# Changes to a nanobody modelled against YukD

Target, the type VII secretion system (Wss) protein YukD from Paenibacillus, or possibly one domain of it: MNYTVVTVIAMPSGKEFDLELPSDLPLQQLSPALLASVGDEIPEEAEPALRLSVSEYGLSWSDIDPGLTLQEAGVVDGMFMRVERV

Starting nanobody: QVQLVESGGGLVQAGGSLRLSCAASGRTFSIFKMGWFRQAPGKEREFVAAIRWSDGETYYADSVKGRFTISRDNAKNTVYLQMNSLKPEDTAVYYCAAETGFHLRPSGEERYDYWGQGTQVTVSS

The predicted pose of the binder on its target:
Amino acid sequence: MNYTVVTVIAMPSGKEFDLELPSDLPLQQLSPALLASVGDEIPEEAEPALRLSVSEYGLSWSDIDPGLTLQEAGVVDGMFMRVERV
Amino acid sequence: QVQLVESGGGLVQAGGSLRLSCAASGRTFSIFKMGWFRQAPGKEREFVAAIRWSDGETYYADSVKGRFTISRDNAKNTVYLQMNSLKPEDTAVYYCAAETGFHLRPSGEERYDYWGQGTQVTVSS
């Protein structure tokens, strides 16, 4: 199983979590477990819609399509990802 | 919270078959992966099989490959472990486990956030 270590930043709190994430599944399939990992309040019955963006150095951010995998989005170990419920 | 309840354990002769079930309830939409572990008396708990919820990809310990099959019924939030060609060394308490969150570099059991109470499987010679 393929993994990438990413610093996930939960929005709007700005809290940072270093997580080993599956890199070979579309990001939208990770959403409930990703939100649970960052201590966010998870809706009981709905798949959460997320806005995702990535950055190599935490300075410049690019939105990513949740239909992509981390591998397809070119995300490598040590990169940052912001996660926000919409 | 997720609750897991195993069933289907029992006594079976070597060469026989059993099917274990694990029913999940509660906040089941967060389940990413479910799996089976087992613990024989005096031994550490070991991985048996797992299934990834979204796409059904399966994983097996080498000791059970070709004899055990893990499967799922997403509508019932249930996973199954079909155990064929059972051997006395398969005797153990079998535990169901669920991965519902991600971790930094977890060990095998640390990946799983919720655990069932276990069901006894005894294989007589």

The site spanned strands and a helical stretch of the target. The binder's Phe32 (CDR1) and Phe102 (CDR3) lay against a nonpolar patch around target Pro22 and Leu30, while its Arg52 (CDR2) and Arg111 (CDR3) formed salt bridges with target Asp24 and Glu20, respectively. Numbering is sequential along each chain, not by an antibody scheme. All structures and binding effects, however plausible, were computed rather than measured.

## 1. Positions 29, 30, 100 and 111

Phe29Lys + Ser30Met + Thr100Phe + Arg111Trp did essentially nothing to predicted binding, and the starting design was retained. Met30 and Phe100 gained packing on target Pro32 and Ile42, respectively, but positions 29 and 111 lost their contacts, including the salt bridge. The binder also shifted: Phe32 left the nonpolar patch for target Tyr3 and Glu20, and Lys33 paired with Glu20. Gains and losses may have cancelled.

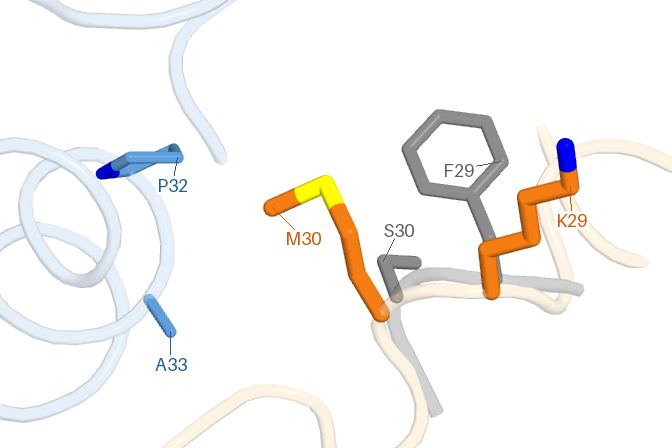
Phe29Lys + Ser30Met near target Pro32 and Ala33, with the old binder overlaid on the new pose (old side chains gray, new ones orange, target residues blue). In every panel, a dashed line is a polar contact in that particular model; the text follows the consensus of the predictions, so the two can differ.

## 2. Positions 32, 103 and 113

With Phe32Tyr + His103Arg + Asp113Asn, modelled binding dropped. The mutant could not be placed reliably, so its contacts were unknown. Phe32 had rested on target Pro22, Leu25 and Leu30, where a hydroxyl might be unwelcome. His103 had bonded to target Glu20 through its backbone, and Asp113 had no lasting contact.

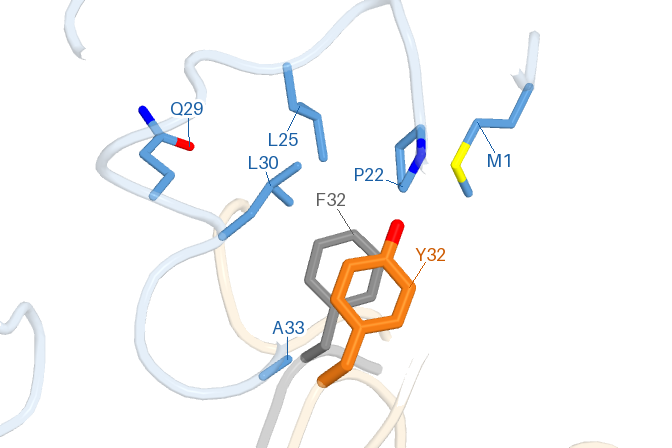
Phe32Tyr beside target Pro22, Leu25 and Leu30.

## 3. Position 32

The predicted interface of Phe32Asn was far worse than that of the starting design. No dependable binding geometry emerged. A small polar amide probably could not replace the ring covering target Pro22, Leu25 and Leu30.

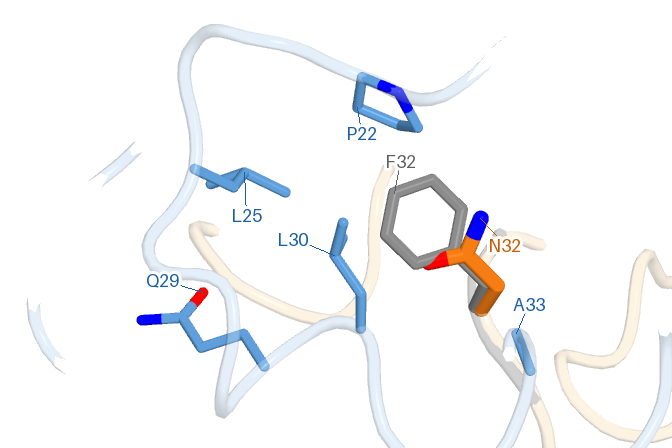
Phe32Asn, overlaid on the earlier pose, near target Pro22, Leu25 and Leu30.

## 4. Positions 29, 100, 105 and 111

Phe29Glu + Thr100Ile + Arg105Lys + Arg111Lys greatly reduced predicted binding, leaving the pose uncertain. Phe29 had leaned on target Pro43 and Glu44, where another acid could be repelled, and lysine might not reproduce Arg111's bonds to target Tyr3 and Glu20. Arg105 had bonded through its backbone, and Thr100 had only grazed the target. No single change could be blamed.

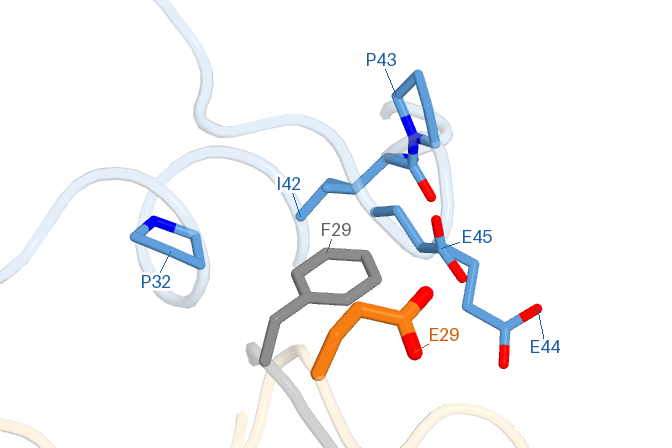
Phe29Glu near target Pro43, Glu44 and Glu45.

## 5. Positions 29, 54 and 105

With Phe29Gly + Ser54Gly + Arg105Leu, modelled binding rose, and this became the best design so far. Position 29 gave up its packing on target Pro43 and Glu44, position 54 its hydrogen bond to target Gln29, and position 105 its backbone bond to target Glu20. Leu105 only brushed target Val5 and Glu20, while the binder's Asp55 settled against target Leu25. These mostly lost contacts did not explain the gain.

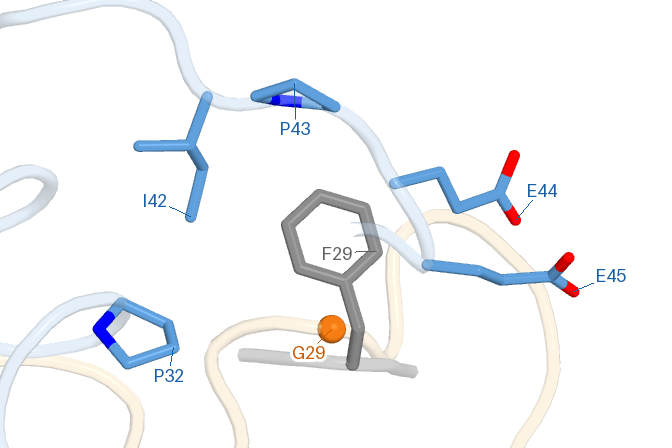
Phe29Gly near target Pro32, Pro43 and Glu44.

## 6. Positions 27, 30, 54 and 101

The computed interface of Arg27Lys + Ser30Gln + Gly54Asp + Gly101Asn was much poorer than that of the best design so far. Its placement was unresolved. Ser30 had packed on target Pro32, and the other three residues had made only glancing contact. Replacing two glycines may have crowded the interface or restricted the loops.

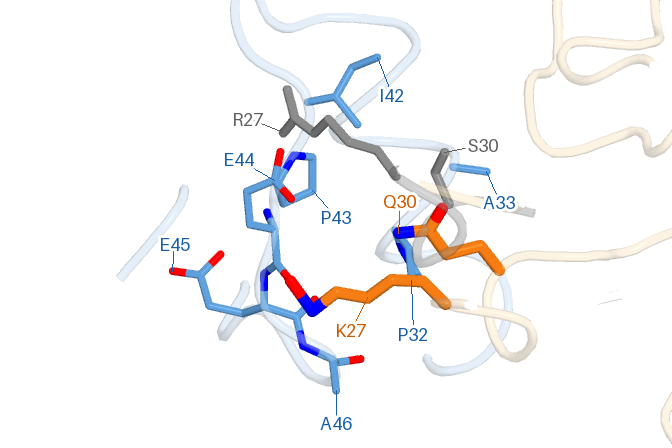
Ser30Gln + Arg27Lys near target Pro32, Ala33 and Ile42.

## 7. Position 54

Gly54Ser sharply reduced predicted binding. Although serine had hydrogen-bonded to target Gln29 in the starting design, restoring it gave no reliable pose. In this background, CDR2 may have needed the close approach or backbone freedom that glycine allows.

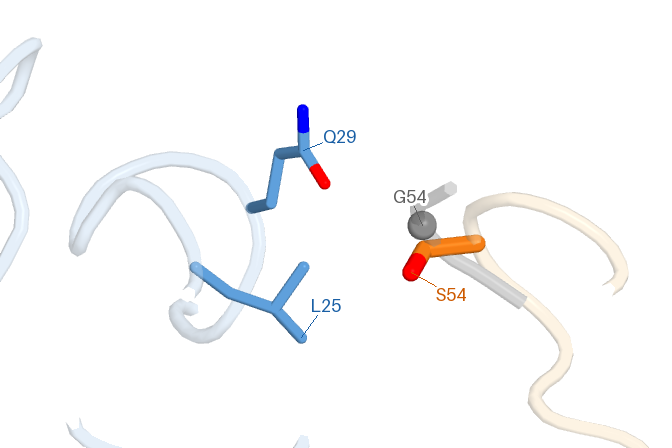
Gly54Ser beside target Leu25 and Gln29.

## 8. Positions 33, 52 and 102

With Lys33His + Arg52Tyr + Phe102Ile, modelled binding fell steeply, and no pose could be trusted. Lys33 had hydrogen-bonded to target Tyr3, Arg52 had paired with target Asp24, and Phe102 had covered target Leu21, Pro22, Leu30, Ala33 and Leu34. Either the loss of positive charge or the shorter, branched isoleucine could have been responsible.

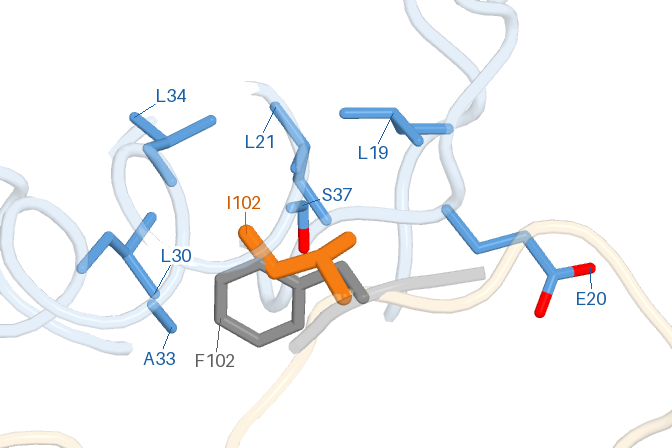
Phe102Ile among target Leu21, Leu30, Ala33 and Leu34.

## 9. Positions 52, 100 and 104

The predicted interface of Arg52Met + Thr100Asn + Leu104Met was far weaker than that of the best design so far. The mutant had no well-defined position on the target. Methionine could not keep Arg52's salt bridge to target Asp24, a plausible cause. However, Leu104's packing on target Asp18 and Thr100's faint contact with target Ala33 and Ala36 were also at stake.

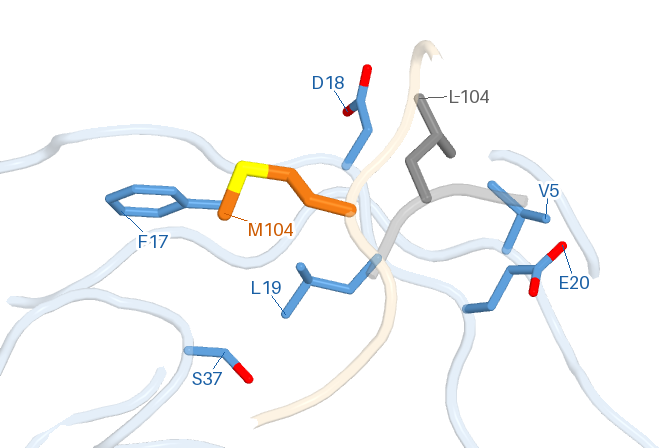
Leu104Met near target Val5, Asp18 and Leu19.

## 10. Position 105

Leu105Tyr improved predicted binding and was carried forward. Whereas leucine had scarcely reached target Val5 and Glu20, tyrosine packed on Val5. The larger ring probably bridged a gap to this nonpolar strand residue.

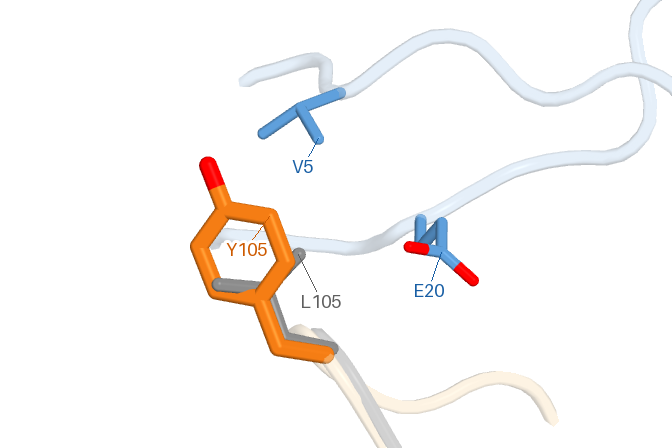
Leu105Tyr beside target Val5 and Glu20.

## 11. Positions 29, 99, 102 and 108

With Gly29Phe + Glu99Leu + Phe102Met + Gly108Arg, modelled binding rose, making this the best design so far. Of the new residues, only Met102 touched the target consistently. It kept phenylalanine's packing on target Leu21, Ala33 and Leu34 and the backbone bond to Ser37, lost Pro22 and Leu30, and added a backbone-to-backbone bond with Glu20.

The binder shifted, with echoes of the first mutant. Its Phe32 moved from target Pro22 and Leu25 to Tyr3 and Glu20, its Lys33 formed a salt bridge with Glu20, and its Ser30 left target Pro32. Flexible methionine may have suited this arrangement, but its contribution was not isolated.

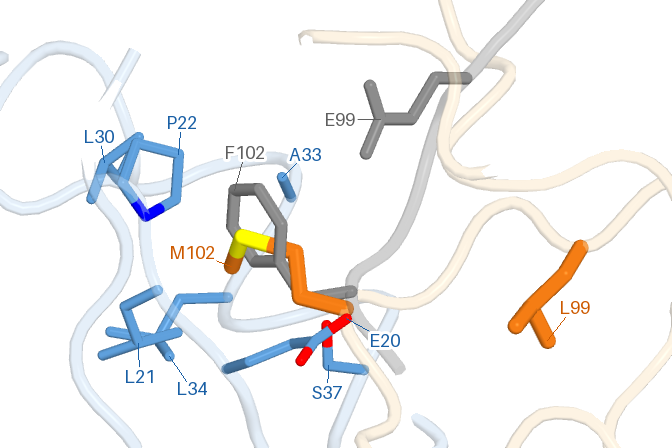
Phe102Met + Glu99Leu near target Glu20, Leu21, Ala33, Leu34 and Ser37.

## 12. Positions 27, 32 and 101

The computed interface of Arg27Lys + Phe32Tyr + Gly101Leu was much worse than that of the best design so far. No convincing pose was found. Arg27 had been making no stable contact, so likelier causes were the added hydroxyl at position 32, against target Tyr3 and Glu20, or leucine's bulk where Gly101 had skimmed target Ser37.

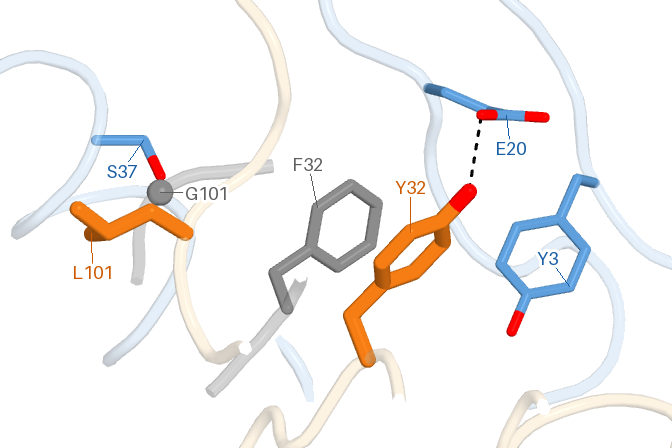
Phe32Tyr + Gly101Leu near target Tyr3, Glu20 and Ser37.

## 13. Position 105

Tyr105His left predicted binding essentially unchanged, and tyrosine was kept. In the shifted pose, Tyr105 had packed on target Asp18. Histidine only grazed that residue, but the binder's Arg111 gained contact with target Phe17, perhaps compensating.

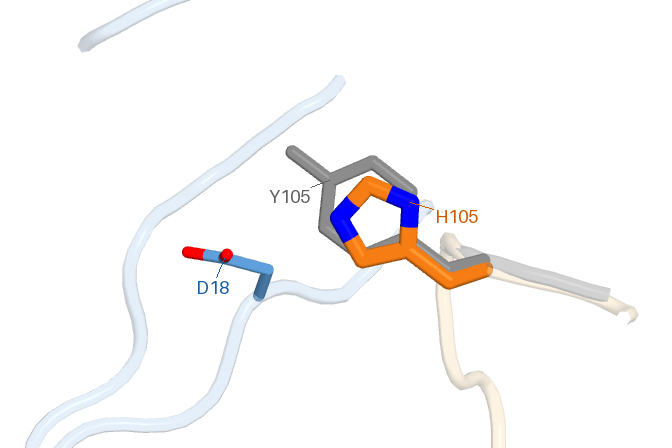
Tyr105His beside target Asp18.

## 14. Position 55

With Asp55Met, modelled binding dropped heavily, and the pose became uncertain. Asp55 had packed on target Tyr3, a contact that alone did not explain the loss. The short, charged side chain may have supported the CDR2 turn or fitted where methionine could not.

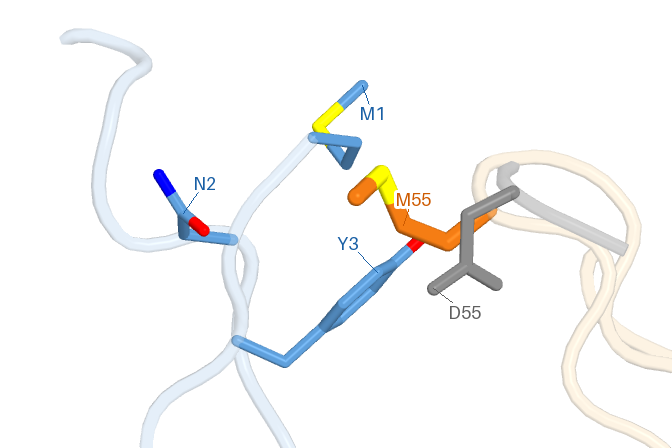
Asp55Met, overlaid on the earlier pose, near target Met1, Asn2 and Tyr3.

## 15. Position 52

The predicted interface of Arg52Ile was far poorer than that of the best design so far. The mutant could not be positioned with confidence. Arg52 had by then been packing on target Tyr3 and Glu20 and forming a salt bridge with Glu20. Isoleucine lacks both the reach and the charge, which probably accounted for the loss.

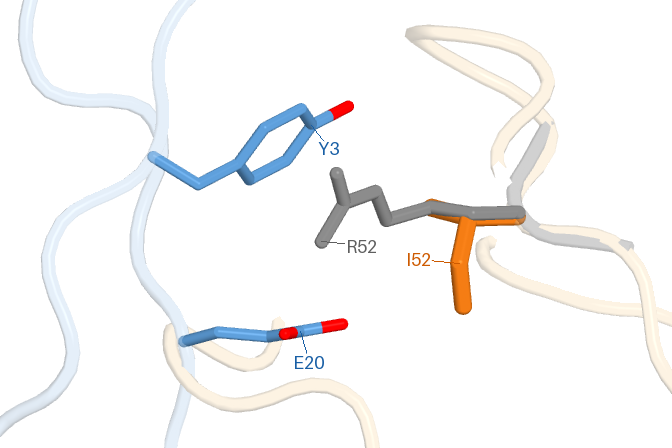
Arg52Ile, overlaid on the earlier pose, near target Tyr3 and Glu20.

## 16. Positions 32, 54 and 105

Phe32Tyr + Gly54Asp + Tyr105Arg greatly reduced predicted binding and gave no credible pose. Phe32 had packed on target Tyr3 and Glu20, Gly54 had just reached Tyr3, and Tyr105 had rested on Asp18. The earlier setback with Gly54Ser made position 54 a suspect, although the changes were not separated.

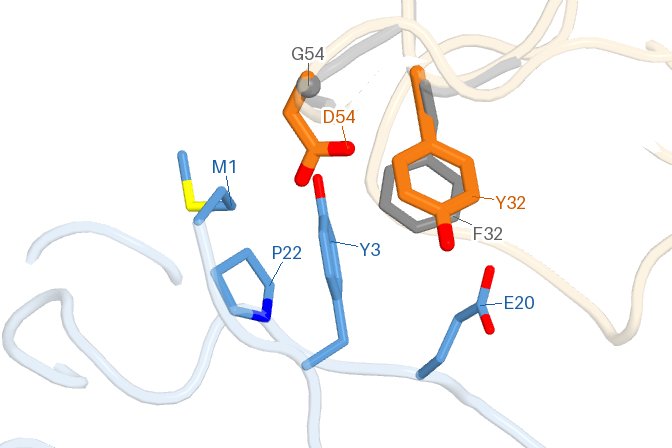
Phe32Tyr + Gly54Asp, overlaid on the earlier pose, near target Tyr3, Glu20 and Pro22.

## The best design and what the target favored

Mutant 11 was the best overall, with a confidently modelled interface and far better predicted binding than the starting design. It carried Ser54Gly + Glu99Leu + Phe102Met + Arg105Tyr + Gly108Arg, position 29 having returned to phenylalanine.

Final sequence: QVQLVESGGGLVQAGGSLRLSCAASGRTFSIFKMGWFRQAPGKEREFVAAIRWGDGETYYADSVKGRFTISRDNAKNTVYLQMNSLKPEDTAVYYCAALTGMHLYPSREERYDYWGQGTQVTVSS

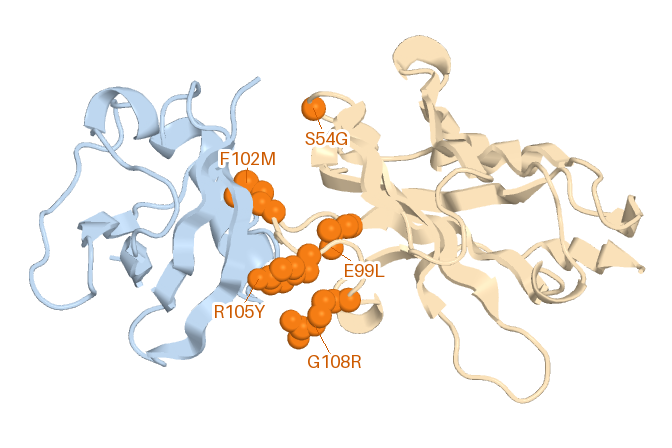
The final complex, with the target pale blue, the binder pale orange and side chains differing from the start as orange spheres.

The predictions favored a binder gathered around target Tyr3 and Glu20. Long, positive side chains, Lys33 and Arg52, paired with Glu20, while Phe32 packed on both residues and Asp55 on Tyr3.

They also favored CDR3 lying along the target's strand, with backbone bonds from Met102 to Glu20 and from Leu104 to Asp18. Position 102 suited a sizeable nonpolar side chain against target Leu21, Ala33 and Leu34. His103 contacted target Leu19 and Ser37, and Leu104 packed on target Val5 and Leu19. At position 105, tyrosine outperformed leucine, and histidine later did about as well as tyrosine.

Single changes argued against asparagine at binder position 32, isoleucine at 52, methionine at 55 and a return to serine at 54. Tyrosine at 32 and side chains at 101 appeared only in poorer combinations, so the case against them was less certain. On these predictions, a design should preserve the ring at 32, the positive charges facing target Glu20, the Gly54–Asp55 pair and the nonpolar packing of CDR3.